Designing a nanobody against an ABM domain-containing protein

The target was an ABM domain-containing protein: MYIAMNRFRIAPGREEDFLEVWRNRDSHLDEVPGFKQFQMLQGESQEDHTVFISHSVWESEEAFRDWTKSDAFRKAHANAKAPEGIYLGPPKFEGYEVVL

The starting nanobody, numbered sequentially along its chain, was: QVQLQESGGGLVQPGGSLRLSCAASGFTFSDYGMSWVRQAPGEGREWVSYINADGSIKYYADSVKGRFTIARDNVKNTLYLLMDSLKSDDTAVYYCARNDYDDPGNVELEFYDVWGQGTQVTVSS

A model of the two together, with the target as the first chain:
């Protein structure tokens, strides 16, 4: 079992705009082989940013990597327009194997 | 066959400008985020700049902010890097790279599946 996370830094006051972008995604994740679960996590807001973490659970790292190369992934990103000023920089990716 | 071909590199004096181009073929260019990545002599690859599929999101490494501009033309299937105020530290081979995991704006090099051959940029007085 593998967990993939992207940590986003979101501009102050833009948190609901970020969530609206992600709510409107047609991810097709329920159709993806080996996909288990998705959650968006929200951290405590700071003066200069709020952290959000996209958190997805997979049967294996291979299943996650196969998804990133698939047509389902490209469909999910086909409307990747974001209003200006939401993201403070690139997300940070972290992947973990579940060991317990 | 998926291909990326860089051009526009060369020798330039400090303070000079260059425009790099990257021609894409064999895939739907407008579906993919793209980056420029550079490698200085004897060093690892360093991510330089990112642009998402429709051009609405752009990121720059701190070392190039305010000097470099990334752009794309989805009609001509071409990625660009406009480099101004060049410094000796900008001397490197410059690669264009296709992002295969863009959620959005991932810049970790493991998420780039197609790379060009590179174009040499040399900044020397």
């Amino acid at each position: 079992m593998y967990i993939a996370m992207n940590r986003f830094r979101i501009a102050p006051g833009r948190e609901e705009d970020f969530l609206e972008v992600w709510r409107n995604r047609d991810s097709h994740l329920d159709e993806v082989p080996g996909f288990k679960q998705f959650q968006m996590l929200q951290g405590e807001s700071q003066e200069d940013h709020t952290v959000f973490i996209s958190h997805s659970v997979w049967e294996s790292e291979e299943a996650f990597r196969d998804w990133t190369k698939s047509d389902a992934f490209r469909k999910a990103h086909a409307n990747a327009k974001a209003p200006e000023g939401i993201y403070l920089g690139p997300p940070k990716f972290e992947g973990y194997e579940v060991v317990l | 066959q998926v291909q990326l071909q860089e051009s526009g590199g060369g020798l330039v004096q400090p303070g000079g400008s260059l425009r790099l181009s990257c021609a894409a073929s064999g895939f739907t260019f407008s579906d993919y985020g793209m980056s420029w990545v550079r490698q200085a002599p004897g060093e690892g690859r360093e991510w330089v700049s990112y642009i998402n599929a429709d051009g609405s999101i752009k990121y720059y490494a701190d070392s190039v902010k305010g000097r470099f501009t990334i752009a794309r033309d989805n009609v001509k299937n071409t990625l660009y890097l406009l480099m101004d105020s060049l410094k000796s530290d900008d001397t490197a081979v410059y690669y264009c790279a296709r992002n295969d995991y863009d959620d959005p704006g991932n810049v970790e090099l493991e998420f780039y599946d197609v790379w060009g051959q590179g174009t040499q940029v040399t900044v020397s007085s």

All structures and binding effects described here came from computation rather than measurement.

The first design, Y59S+D102S+G105M, had a far looser predicted hold on the target than the starting nanobody. The binder's Tyr59 had rested against target Tyr87, Gly89 and Pro90 and hydrogen-bonded to the Gly89 backbone. Serine is probably too short to do the same, but the variant could not be placed reliably, and any of the replacements may have contributed.

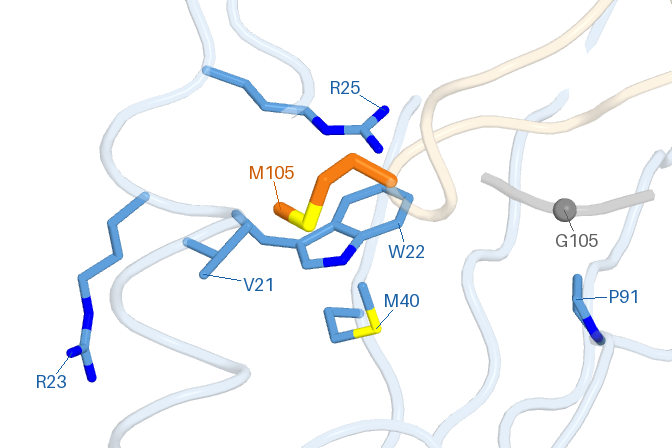
G105M overlaid on the earlier pose near target Trp22, Arg25 and Pro91, with the old residue gray, the new orange and the target blue. These views use one predicted model apiece and draw its polar contacts as dashes; only those that persist from model to model count as bonds in the text.

D100S+D103E+P104E was flagged as probably binding far more loosely than the start. In the binder's CDR3 loop, Asp103 had formed a salt bridge with target Arg25 and a hydrogen bond with His77, while Pro104 lay against target Phe8 and Tyr87. No dependable structure emerged to show what the glutamates did instead.

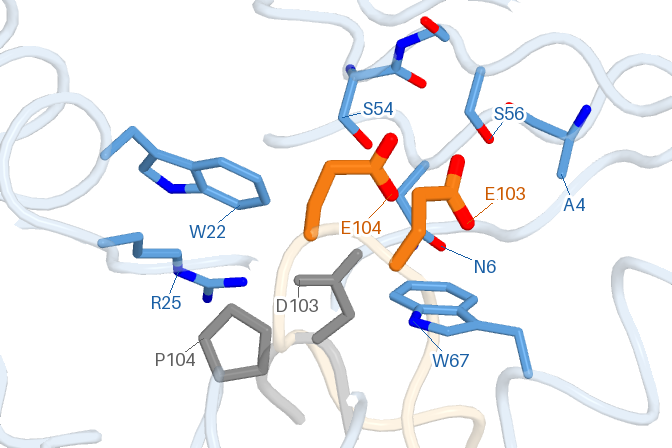
D103E+P104E on the earlier pose, near target Asn6, Trp22 and Arg25.

Under D103E+P104E+E108D, binding was predicted to be strongly disfavored relative to the start. The binder's Glu108 had leaned on target Phe93 and hydrogen-bonded to its backbone, which a shorter aspartate might not reach. The pose was again uncertain, so that effect could not be separated from those of the two new glutamates.

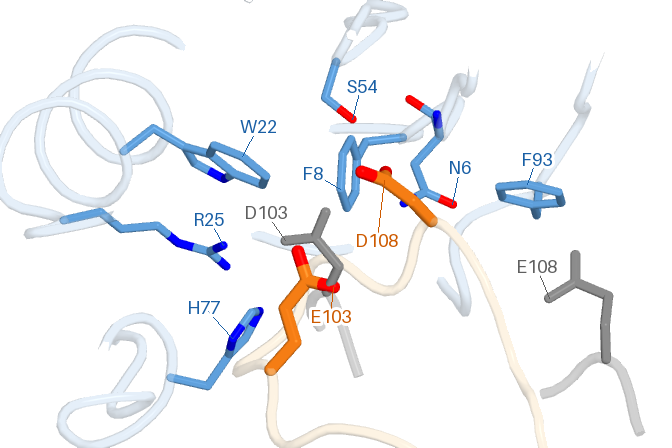
D103E+E108D on the earlier pose, near target Arg25, His77 and Phe93.

The bottom line on D100G+D102T+G105L was much poorer predicted binding than the start, with no clear pose. The binder's Asp100 and Gly105 had only grazed the target, and Asp102 had bonded to target His77 through its backbone. Adding one glycine and removing another may have changed the shapes available to the loop.

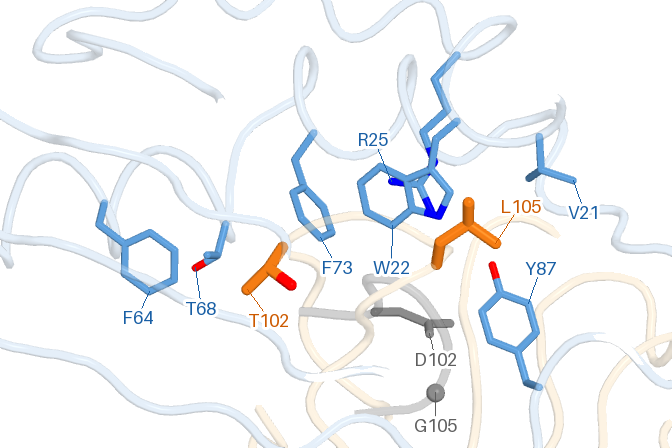
G105L+D102T on the earlier pose, near target Trp22, Phe73 and Tyr87.

For N52M+S56R+Y59T, the predicted outcome was a large loss of affinity from the start. In the binder's CDR2, Asn52 had made no lasting contact and Ser56 had merely brushed target Lys81. Losing the Tyr59 ring was a plausible cause, as was putting arginine near that lysine, but no trustworthy pose supported either.

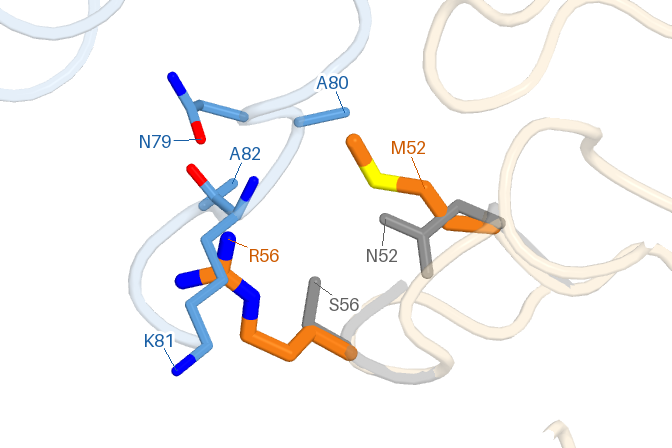
S56R+N52M on the earlier pose, near target Asn79, Lys81 and Ala82.

With Y59R+D102S+G105R, the modelled complex seemed far more loosely bound than the start, and its geometry was unresolved. The binder again lost Tyr59, and its Gly105, beside target Pro90 and Pro91, became a long, charged residue that may not have had room.

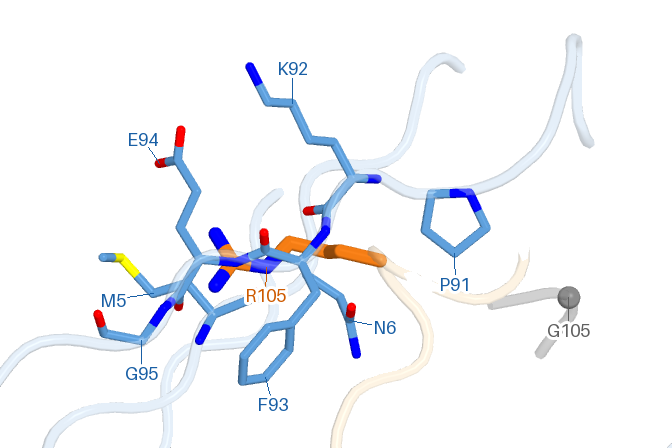
G105R on the earlier pose, near target Asn6, Pro91 and Phe93.

Judged against the start, D100F+Y101F had a firmer predicted hold and became the best design so far. Where Asp100 had only skimmed the surface, the binder's Phe100 packed against target Thr68 and Lys69, and its backbone hydrogen-bonded to Arg74. Phe101 stayed among target Phe64, Thr68, Phe73 and Phe93 but lost the Asn6 hydrogen bond and the Trp67 contact. A ring at 100 suits the nonpolar parts of threonine and lysine, though neither replacement was tested alone.

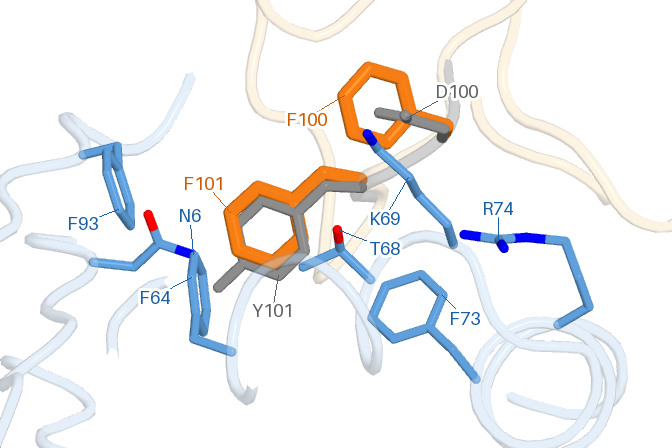
Y101F+D100F with target Thr68, Lys69, Phe73 and Phe93.

S56F+Y59Q, made on this new background, was flagged as probably much looser. The binder's Ser56 had lightly touched target Ala82, while Tyr59 covered the target loop around Gly89. Glutamine can hydrogen-bond but offers no flat ring to lay against target Pro90, a possible explanation in the absence of a reliable pose.

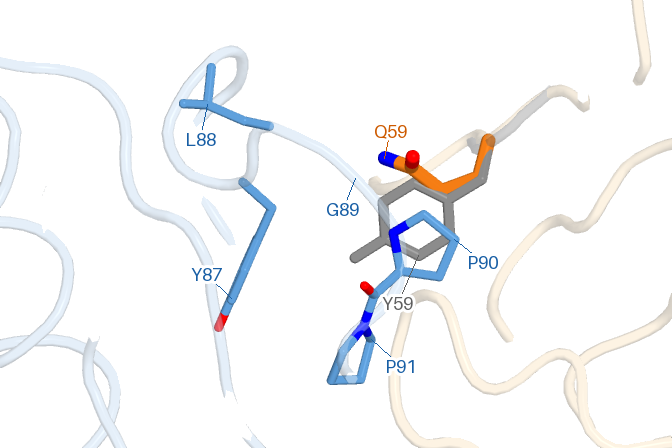
Y59Q on the earlier pose, near target Tyr87, Gly89 and Pro90.

Under N106L+F111S, interaction was expected to be heavily disfavored compared with the best design so far. The binder's Asn106 had hydrogen-bonded to target Asn6, and Phe111 had sat against target Phe93. Leucine cannot make that side-chain bond and serine has little packing surface, so both may have suffered, though the pose was undetermined.

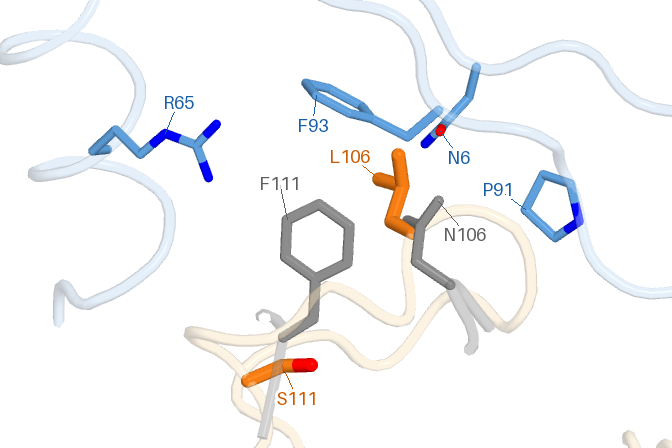
N106L+F111S on the earlier pose, near target Asn6, Arg65 and Phe93.

F100S+F101Y+D103F came down to poorer predicted binding than the best design so far. The binder's Tyr101 regained its bond to target Asn6, but Ser100 hardly reached the surface. Phe103 contacted target Asn6, Trp22, Arg25, Ser54 and His77 while giving up aspartate's salt bridge and hydrogen bonds. Elsewhere, binder Asp31 met target Ala78, and binder Trp47 left target Pro90. The gains apparently did not cover the losses.

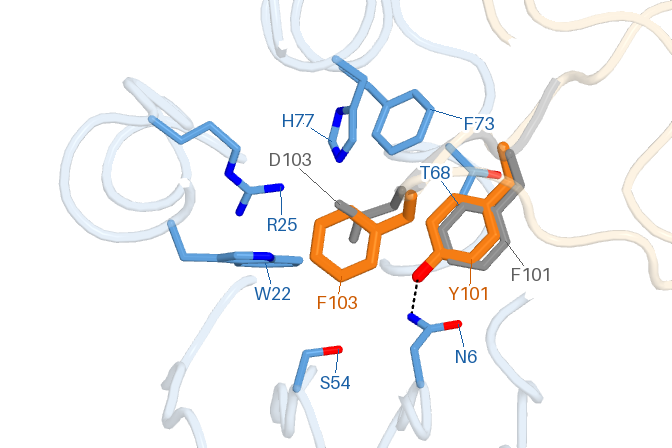
D103F+F101Y with target Asn6, Trp22, Arg25 and His77.

For N99I+F101Y+D103E, the prediction was a gain of affinity, making it the best design so far, with Phe100 retained. The binder's Tyr101 recovered the hydrogen bond to target Asn6 and the contact with Trp67. Glu103 lost a backbone bond to target Asn6 but kept the Arg25 salt bridge and His77 hydrogen bond, while Ile99 made no consistent contact. Having both a ring at 100 and a hydroxyl at 101 may have helped, though no single replacement could be credited.

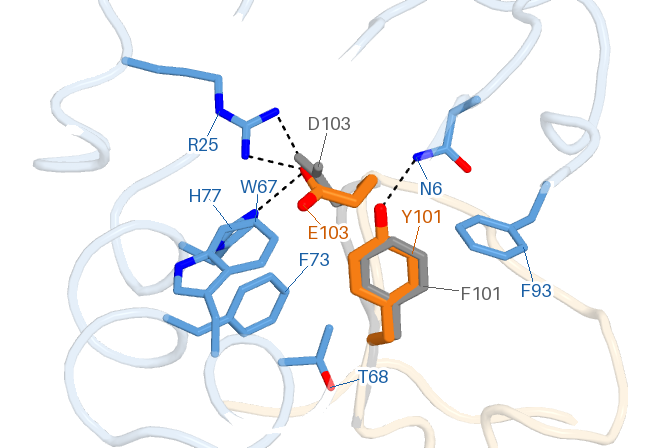
F101Y+D103E with target Asn6, Arg25, Trp67 and His77.

With D102H+E103T+E108W, the computed complex seemed much more loosely bound than that new best, and no pose was convincing. The binder's Asp102 had contributed little contact, but Glu103 had engaged target Arg25 and His77, and Glu108 the backbone of target Phe93. Removing those carboxylates probably cost useful polar bonds.

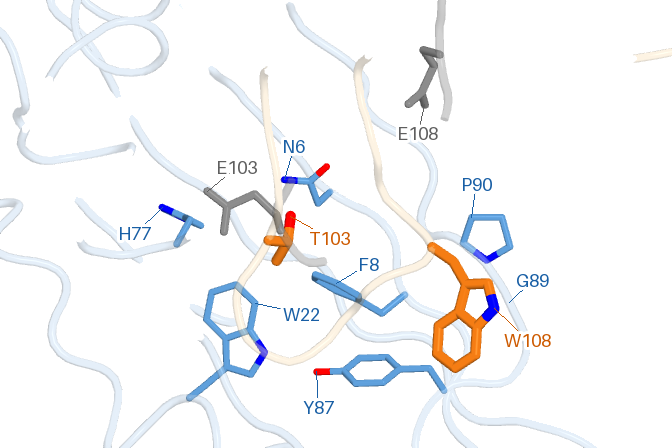
E103T+E108W on the earlier pose, near target Trp22, His77 and Pro90.

Judged against the best design so far, F100A+E103G had a far looser predicted hold. The binder's Ala100 kept the backbone bond to target Arg74 but lost the packing against Thr68 and Lys69. Gly103 gave up the bonds to target Arg25 and His77, and neighboring Pro104 slipped off target Tyr87. This suggested that the side chains at one or both positions mattered beyond anything their backbones supplied.

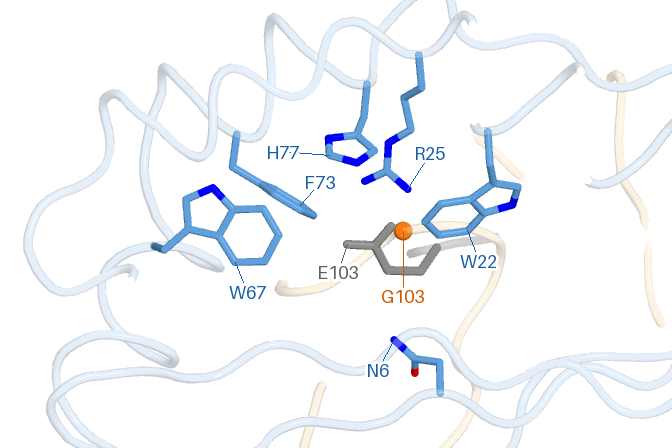
E103G with target Arg25, Phe73 and His77.

Y101S+E103V+N106L was flagged as probably far looser than the best design so far. It removed the binder's Tyr101 ring from the target's aromatic cluster, the acid that paired with target Arg25, and the side-chain hydrogen bonds to target Asn6. Without a credible pose, these likely costs could not be ranked.

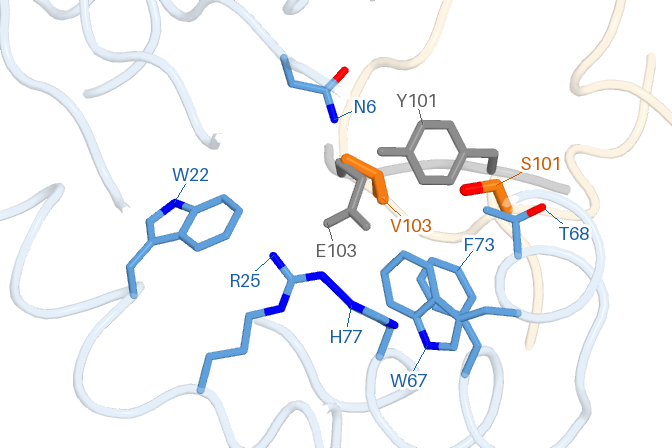
E103V+Y101S with target Asn6, Arg25, Trp67 and Phe73.

Under Y59D+F100Y, predicted binding was strongly disfavored against the best design so far, and the binder's placement was uncertain. Position 100 gained only a hydroxyl, whereas position 59 traded its ring for a short acid beside target Tyr87 and Pro90. The latter seemed the likelier problem, since every design replacing Tyr59 had fared badly, albeit always alongside other replacements.

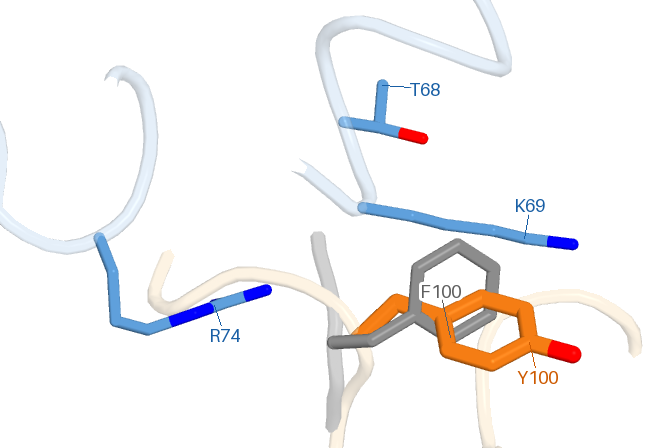
F100Y on the earlier pose, near target Thr68, Lys69 and Arg74.

The bottom line on P104E+Y112F was essentially unchanged predicted binding, so neither replacement was kept. The binder's Glu104 held the contact with target Tyr87 and added a salt bridge to Arg25, while position 112 had no stable contact before or after. The new charge pair may have been offset by losing proline's rigidity.

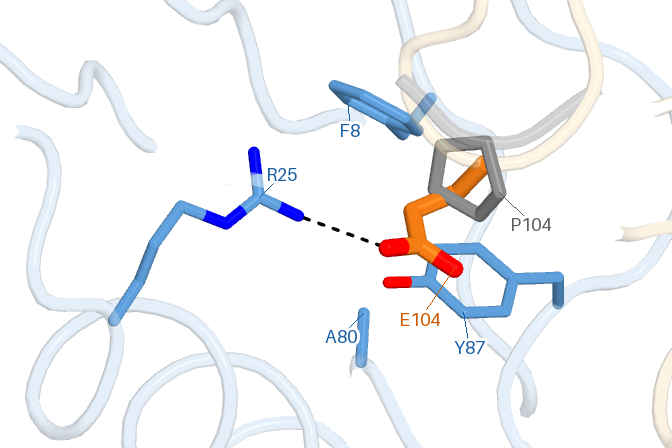
P104E with target Phe8, Arg25 and Tyr87.

For G55S+P104D+L109E, the predicted outcome was a gain of affinity, and it became the best design so far. The binder's Asp104 stayed against target Tyr87, hydrogen-bonded to Trp22 and Tyr87, and took over the Arg25 salt bridge from Glu103. Binder Glu103 now touched target Trp22, and binder Asp31 touched target Arg74. Aspartate's shorter reach seemed to suit this site better than glutamate's, although Ser55 and Glu109, which made no regular contacts, could have helped indirectly.

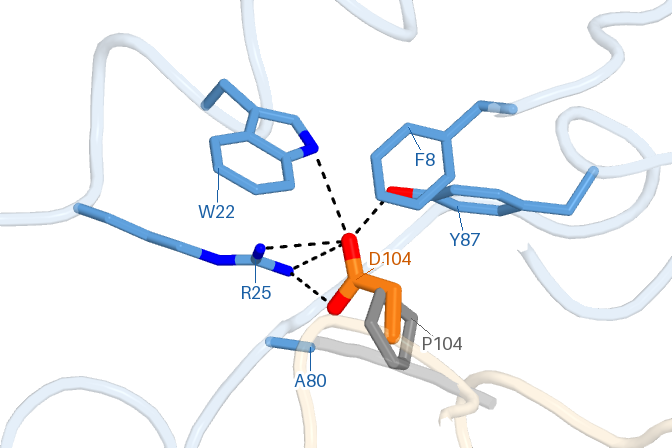
P104D with target Trp22, Arg25 and Tyr87.

With F100S+E103F+D104P, the modelled complex seemed more loosely bound than the best design so far. The binder's Phe103 nestled among target Asn6, Trp22, Trp67, Phe73 and His77 and bonded to Arg25 through its backbone, but lost the His77 hydrogen bond. Ser100 kept only its backbone bond, and Pro104 touched target Phe8 and Tyr87 without aspartate's polar network. Extra packing at 103 again appeared insufficient to compensate.

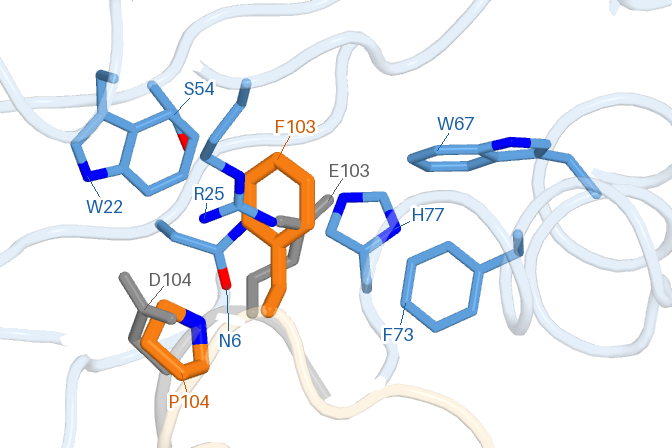
E103F+D104P with target Trp22, Arg25, Trp67 and His77.

Judged against the best design so far, F100P+D104E had a much looser predicted hold. The binder's Pro100 lost the packing against target Thr68 and Lys69 and the backbone bond to Arg74, perhaps because proline constrains the backbone and lacks an amide hydrogen. Glu104 kept the salt bridge to target Arg25 and the Tyr87 contact but, as before, made no hydrogen bonds to Trp22 or Tyr87.

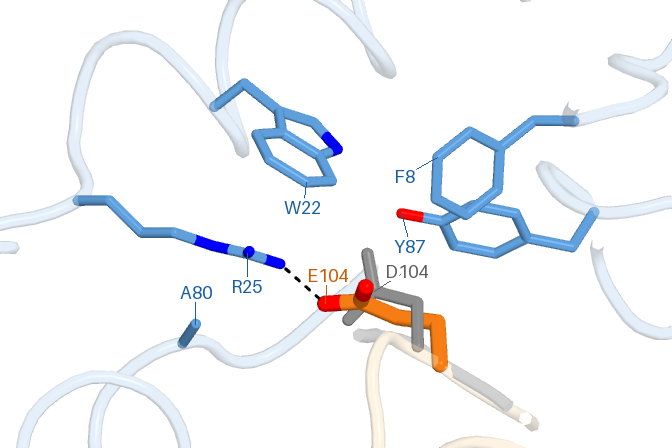
D104E with target Trp22, Arg25 and Tyr87.

The best design overall carried G55S+N99I+D100F+D103E+P104D+L109E. It had a confidently modelled interface and was predicted to bind far better than the start: QVQLQESGGGLVQPGGSLRLSCAASGFTFSDYGMSWVRQAPGEGREWVSYINADSSIKYYADSVKGRFTIARDNVKNTLYLLMDSLKSDDTAVYYCARIFYDEDGNVEEEFYDVWGQGTQVTVSS

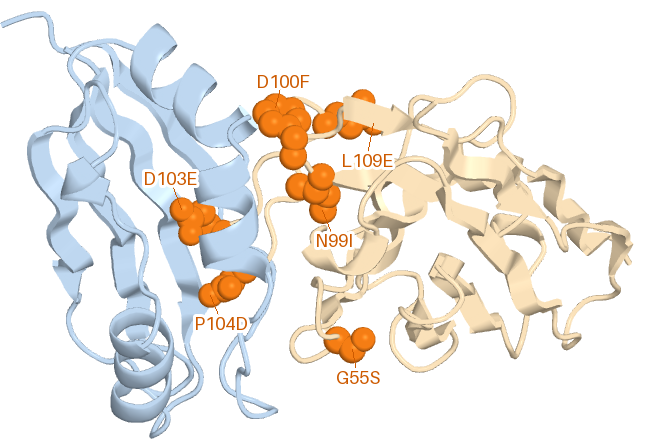
The final complex, with the target pale blue, the binder pale orange and side chains that differ from the start as orange spheres.

The predictions favored a binder whose CDR3 combined aromatic rings with well-placed acids. That meant phenylalanine at 100 against target Thr68 and Lys69, and tyrosine at 101 among target Phe64, Phe73 and Phe93, within bonding reach of Asn6. It also meant an acid at 103 to engage target His77, and a short aspartate at 104 to meet target Trp22, Arg25 and Tyr87 together.

Around that core, the favored designs kept binder Tyr59 on the target loop from Tyr87 to Pro90. In the final model, binder Trp47 and Val107 also covered target Pro90, Asn106 bonded to target Asn6, Glu108 and Phe111 held target Phe93, and Glu110 paired with target Arg65. The predictions argued against replacing Tyr59, putting small residues or proline at 100, removing the ring at 101 or the acid at 103, and adding bulk at Gly105. Because replacements always came in groups, each of these preferences remained an inference.